Engineer: The target is a cupredoxin domain-containing protein from Castellaniella.

Target sequence: MPAHAPAHTPAHAQEHAQPERVIEIAMDDAMRFHPDRIPVRPGETVRLRLHNAGRLAHEFVLGKPDEILAHAQEMRAHPGMPAHHEANALTLEPGRSGELVWTFAQPGTLDFACTIPGHYEAGMRGRFLIE

Starting nanobody: QVQLQESGGGLVQAGGSLRLSCAASGTLSNVVLQGWYRQAPGKERELVASITSDGRINYADSVKGRFTISRDNAKNTVYLQMNSLKPEDTAVYYCAVVQPSPYDINWVYFYWGQGTQVTVSS

Predicted complex (target, then binder):
């Protein structure tokens, strides 16, 4: 029996669970995510559809607070770095959309933020509530 | 440069009201957002309310329905009407203006006022 063909080496434990829930998240120049508080269930796999509705670039970085802080420090050390796409992170230019697929394995919370300098300080952060 | 002066803080009993004002001087072109933040002892500074250049308003959940941000562009002044005050609202309140950085079009800088103390007694 053929197994799933291996995809890229994702940084998270991605599964082809069905049906997938789609969660749409907008980012804007009010330095906010909409929604910014999102309930999910442990074991749930979701398709996160991100859209930048602003005139500034915005970032979605998913992680624990210390991981988000480390990402923010890297951003400040390398001004003008180009947009990038990682398993837990996506930078979107104005008007662009992108997707991340994520499985919330453990109960608790998982944070997300924009770490572009000034954006996090302005309140550009949110949280998954994994219950 | 932008200079910000807060006023209207003070001591008030729980359930009372205060109105904070933030007068801005200097150049306010290209403002991304104006807002009110607060910092209680031992806590990080947190957003209370903000208004964007195009008029979109955001509130912290803890103040929704009790606080109202407004702006008078003719006076370059932003207000925070605080009703039904609780002891948990005790903090230094800071006005902020957020403008784009000249170094990177996507980076922003905060200009802060000196802060005004709000104390809500139980």
């Amino acid at each position: 029996m053929p197994a799933h063909a291996p995809a890229h080496t994702p940084a998270h434990a991605q599964e082809h669970a069905q049906p997938e829930r789609v969660i749409e998240i907008a980012m804007d120049d009010a330095m906010r995510f909409h929604p910014d508080r999102i309930p999910v269930r442990p074991g749930e796999t979701v398709r996160l559809r991100l859209h930048n509705a602003g005139r500034l670039a915005h970032e979605f970085v998913l992680g624990k607070p210390d991981e988000i802080l480390a990402h923010a420090q890297e951003m400040r050390a390398h001004p003008g770095m180009p947009a990038h796409h990682e398993a837990n992170a996506l930078t979107l230019e104005p008007g662009r959309s992108g997707e991340l697929v994520w499985t919330f394995a453990q109960p608790g919370t998982l944070d997300f933020a924009c770490t572009i300098p000034g954006h996090y300080e302005a309140g550009m952060r949110g949280r998954f509530l994994i219950e | 440069q932008v200079q910000l002066q807060e006023s209207g803080g003070g001591l008030v009993q729980a359930g009372g009201s205060l109105r904070l004002s933030c007068a801005a001087s200097g150049t306010l072109s290209n403002v991304v957002l104006q807002g009110w933040y607060r910092q209680a002892p031992g806590k990080e500074r947190e957003l209370v309310a903000s208004i964007t250049s195009d008029g979109r308003i955001n509130y912290a959940d803890s103040v929704k329905g009790r606080f109202t941000i407004s702006r008078d562009n003719a006076k370059n002044t932003v207000y925070l009407q605080m009703n039904s005050l609780k002891p948990e609202d005790t903090a230094v309140y800071y006005c902020a203006v957020v403008q784009p950085s000249p170094y990177d079009i996507n980076w922003v800088y905060f200009y802060w006022g000196q802060g005004t103390q709000v104390t809500v007694s139980s």

Analyst: All structures and effects on binding here are computed, so they are plausible estimates rather than measurements.

Engineer: How does T52L/I105L in the nanobody change affinity for the target?

Analyst: It probably leaves it about unchanged, so the starting design remains the reference, the best so far. In CDR2, T52 rests against target A30, and the larger leucine also reaches D29. Position 105 in CDR3 only grazes target L56 with either side chain. Binder Y103 gains contact with target P79, but the added packing brings no clear benefit.

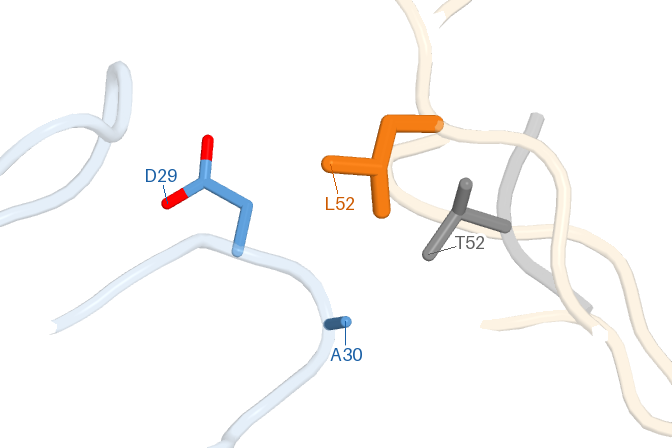
T52L beside target D29 and A30, with the old side chain gray, the new one orange and target residues blue. Here and below, any dashes link polar atoms that lie close in one sampled model; some don't hold up in repeat predictions, and the text doesn't count them.

Engineer: Would you expect V32A/T52S to destabilise the complex?

Analyst: Yes, likely by a lot. In the reference, V32 in CDR1 brushes target D29 and M31, while T52 meets target A30. With both shortened, the nanobody cannot be placed reliably. Lost packing may be responsible, but neither change can be blamed alone.

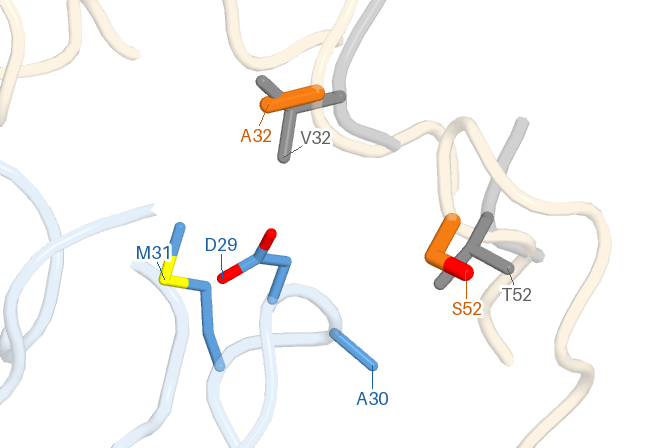
V32A and T52S with target D29, A30 and M31.

Engineer: Verdict on I57T/I105P?

Analyst: Predicted to be beneficial, and this becomes the reference. Position 57 in CDR2 has no lasting target contact before or after, and P105 skims target L56 as isoleucine does. Proline might stiffen CDR3, but the contacts do not explain the gain or show which change matters.

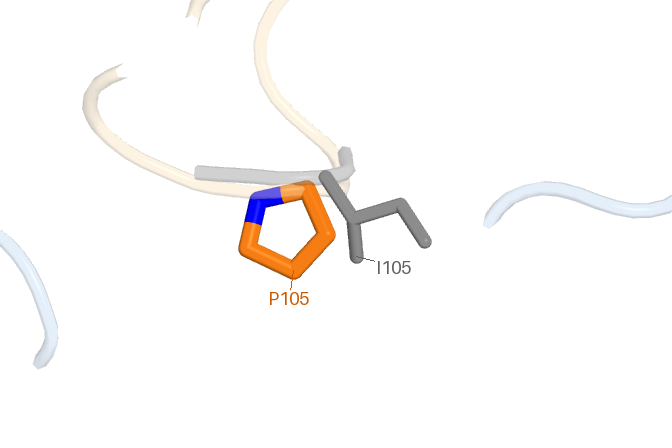
I105P, with no target residue near enough to draw.

Engineer: What is the expected binding outcome of V98L?

Analyst: Probably much improved binding, so the change is kept. V98 in CDR3 makes no consistent contact, whereas leucine, one carbon longer, just reaches target A122. So light a touch hardly explains so large a gain. Leucine may also support the loop through packing within the binder.

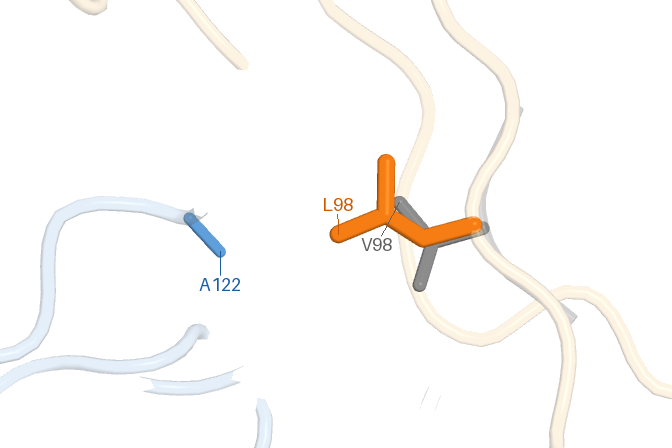
V98L with target A122.

Engineer: How does P105F change affinity?

Analyst: Probably very little, and the reference keeps proline. Even an aromatic ring only grazes target L56, like the other side chains tried here. This suggests that binder position 105 contributes little direct contact.

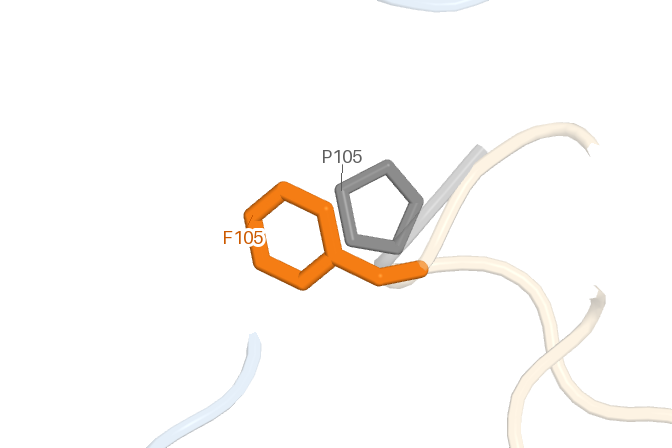
P105F, with no target residue close enough to show.

Engineer: Would you expect T52M/N106L to destabilise the complex?

Analyst: Yes, it is likely severely destabilised, with no convincing bound arrangement. N106 in CDR3 lies against target A57 and hydrogen-bonds to its backbone, while its own backbone bonds to target H119. Leucine lacks the amide needed for the A57 bond. That is a plausible cause, although methionine at binder position 52 could also disturb the contact with target A30.

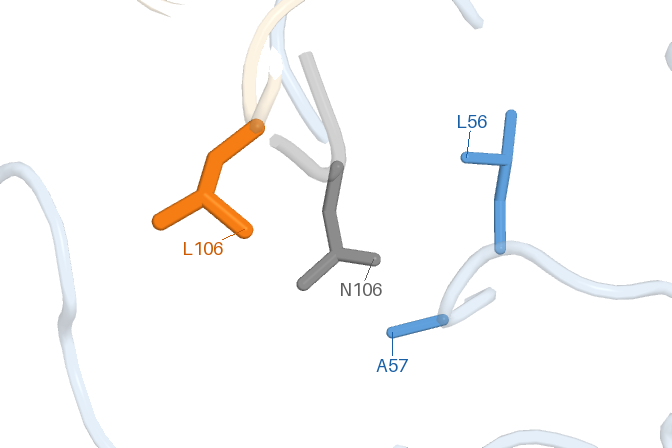
N106L, laid onto the earlier design's pose, with target L56 and A57.

Engineer: Verdict on N58D/V108P?

Analyst: Strongly detrimental in the prediction, which no longer settles on a binding mode. N58 in CDR2 touches and hydrogen-bonds to target R32. V108 in CDR3 makes a backbone-to-backbone hydrogen bond with target P117 and nestles against G118 and H119. Proline has no backbone NH to donate, so it would presumably break that bond. Aspartate could in principle suit an arginine, but this step does not separate the two effects.

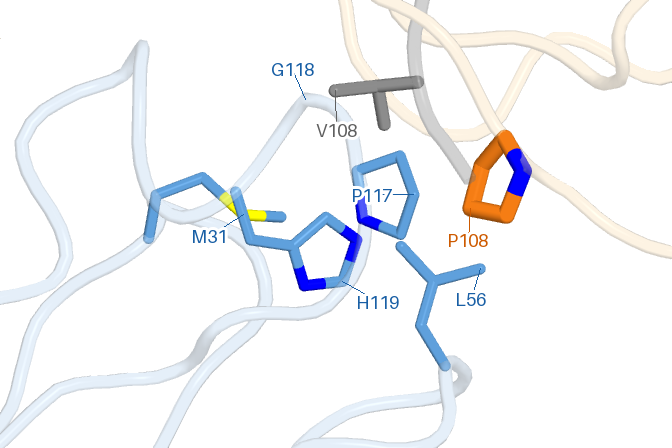
V108P with target M31, L56, P117, G118 and H119.

Engineer: What is the expected outcome of F110N?

Analyst: Probably greatly diminished binding. F110 in CDR3 covers target G118, E121 and A122, and with asparagine no trustworthy complex emerges. A small polar amide seems a poor substitute for a nonpolar ring on this patch.

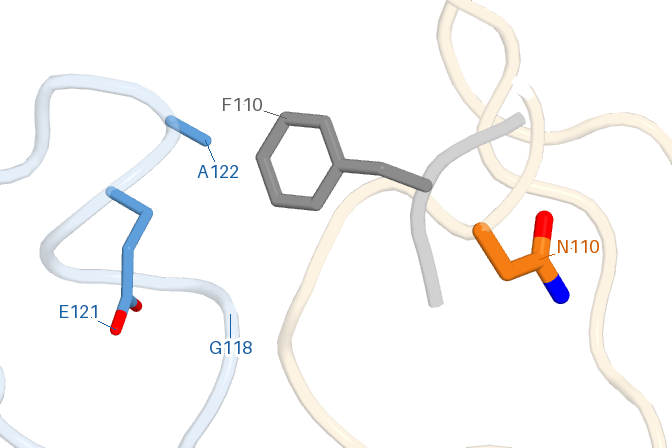
F110N, laid onto the earlier design's pose, with target G118, E121 and A122.

Engineer: How does F110Y change affinity?

Analyst: It probably lowers it sharply, again leaving the nanobody's placement uncertain. Tyrosine adds only a hydroxyl to the ring that meets target G118, E121 and A122. There may be no room for it, or burying a polar group may be costly, which would also fit the asparagine result.

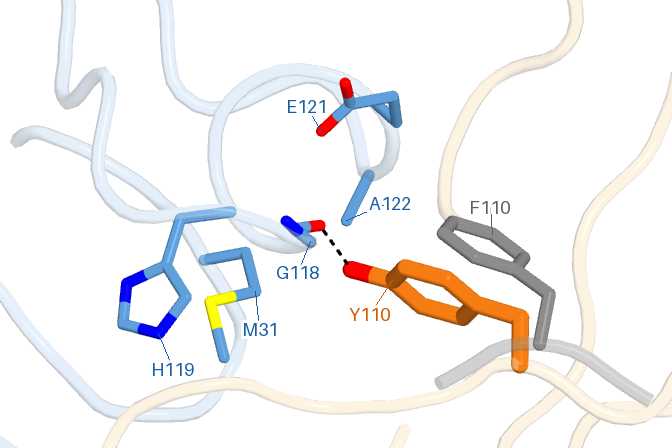
F110Y with target M31, G118, H119, E121 and A122.

Engineer: Would you expect S101H/F110L to destabilise the complex?

Analyst: No, the complex is likely stabilised, and this is the new reference. L110 covers the same target residues, G118, E121 and A122, so an aromatic ring appears unnecessary. Position 101 in CDR3 has no persistent contact as serine or histidine. The gain comes despite binder R56 losing its salt bridge to target D28. Leucine may fit better, but the credit belongs to the pair.

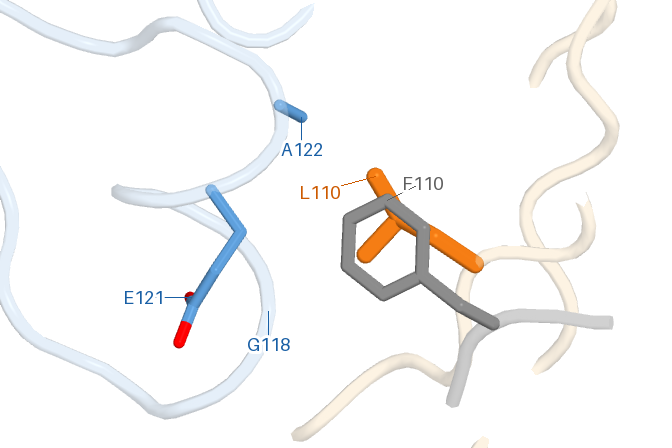
F110L with target G118, E121 and A122.

Engineer: Verdict on N106Y?

Analyst: Predicted to be detrimental. Tyrosine keeps the backbone bond to target H119, lies against L56, A57 and E93, and hydrogen-bonds to E93. However, it gives up asparagine's bond to the target A57 backbone. That bond seems to be worth more than the broader contact.

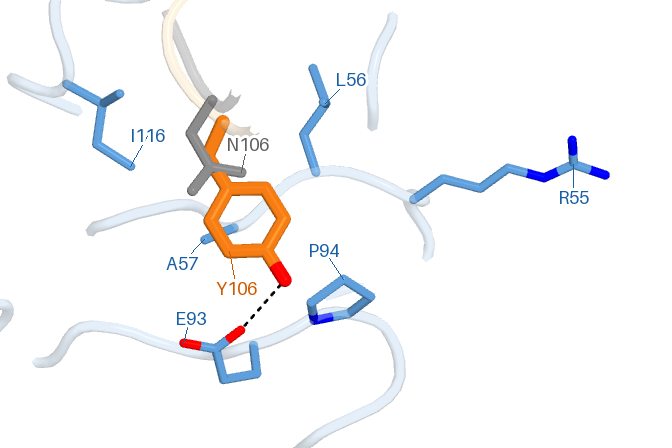
N106Y with target R55, L56, A57, E93, P94 and I116.

Engineer: What is the expected binding outcome of R56S/V108T?

Analyst: Probably much weaker binding. Position 56 in CDR2 has no regular target partner in either the reference or the variant. T108 hydrogen-bonds to target H119 and the P117 backbone, but valine's packing and backbone-to-backbone bond disappear. Binder N106 also loses its hold on target A57 and H119, although binder L98 gains contact with target G118.

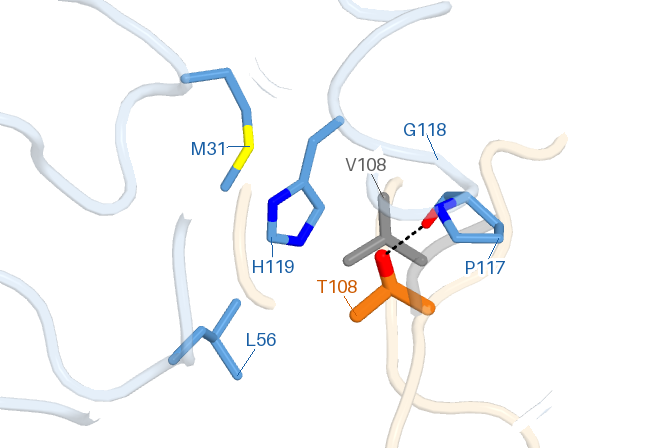
V108T from R56S/V108T, with target M31, L56, P117, G118 and H119.

Engineer: How does V108T alone change affinity?

Analyst: It probably lowers it greatly, even with R56 in place. Here threonine keeps the backbone pairing with target P117 and the packing against H119, adding hydrogen bonds to both. Yet binder positions 108 and 110 both lose target G118, N106 loses its bond to target H119, and framework E44 loses its salt bridge to target R125. New contacts from binder L98 to target G118 and from W107 to target G80 do not compensate. Threonine is close to valine in size, so its hydroxyl presumably shifts the fit.

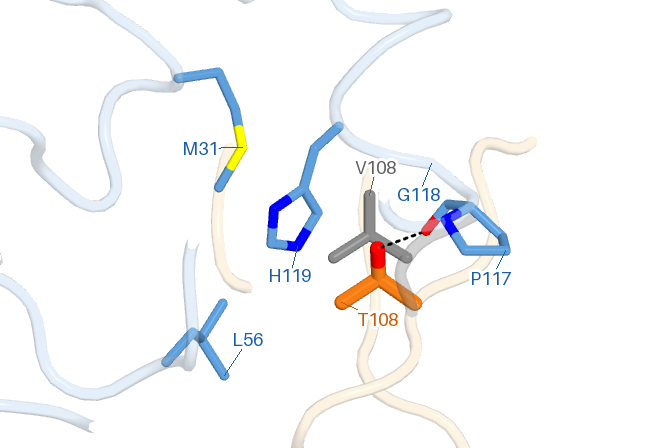
V108T alone, with target M31, L56, P117, G118 and H119.

Engineer: Would you expect L33R/N106I to destabilise the complex?

Analyst: Yes, likely severely, and no dependable bound structure remains. L33 in CDR1 sits against target A30, where a long charged side chain may fit poorly. Isoleucine at binder position 106 cannot form the side-chain bond to target A57. Either change could be responsible.

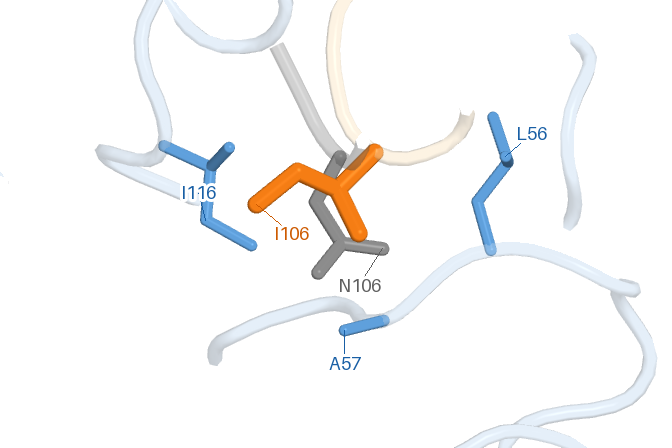
N106I with target L56, A57 and I116.

Engineer: Verdict on L33V/L110I?

Analyst: Predicted to be about neutral, so the reference stands. V33 only brushes target D29 and A30, where leucine rests firmly on A30. I110 keeps target E121 and A122 but loses G118. Both side chains remain nonpolar, which may be why the reduced contact is tolerated.

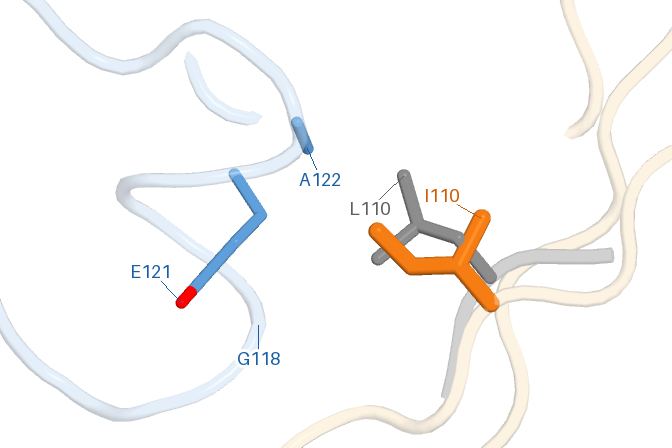
L110I with target G118, E121 and A122.

Engineer: Which design comes out best overall?

Analyst: The one carrying I57T/V98L/S101H/I105P/F110L. It is predicted to bind far better than the start, with a confidently modelled interface.

Final sequence: QVQLQESGGGLVQAGGSLRLSCAASGTLSNVVLQGWYRQAPGKERELVASITSDGRTNYADSVKGRFTISRDNAKNTVYLQMNSLKPEDTAVYYCAVLQPHPYDPNWVYLYWGQGTQVTVSS

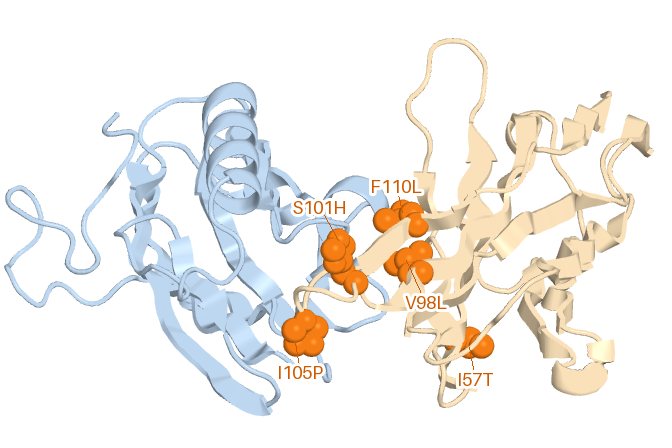
The whole final complex, with the target pale blue, the binder pale orange and side chains that differ from the start as orange spheres.

Engineer: What does this target want from a binder?

Analyst: The predictions favour a CDR3 that combines precise hydrogen bonds to the target backbone with nonpolar packing. That means asparagine at 106 for target A57, valine at 108 for target P117 through H119, and leucine at 110 for target G118, E121 and A122, with phenylalanine or isoleucine also workable there. Leucine is strongly preferred to valine at 98. W107, never varied, lies against target P79 and P117.

Around this core, nonpolar V32 and L33 meet target L56 and A30 respectively, and N58 hydrogen-bonds to target R32. The framework contributes too: Y37 bonds to the target A122 backbone, L47 rests on target R32, and E44 pairs with target R125. Binder position 105 accepts varied side chains.

The predictions argue against polar side chains at 108 or 110 and against giving up the amide at 106. Proline at 108 and arginine at 33 are suspect, though each appears only in a pair. Extra contacts are not favoured when they cost the existing bonds to the target backbone.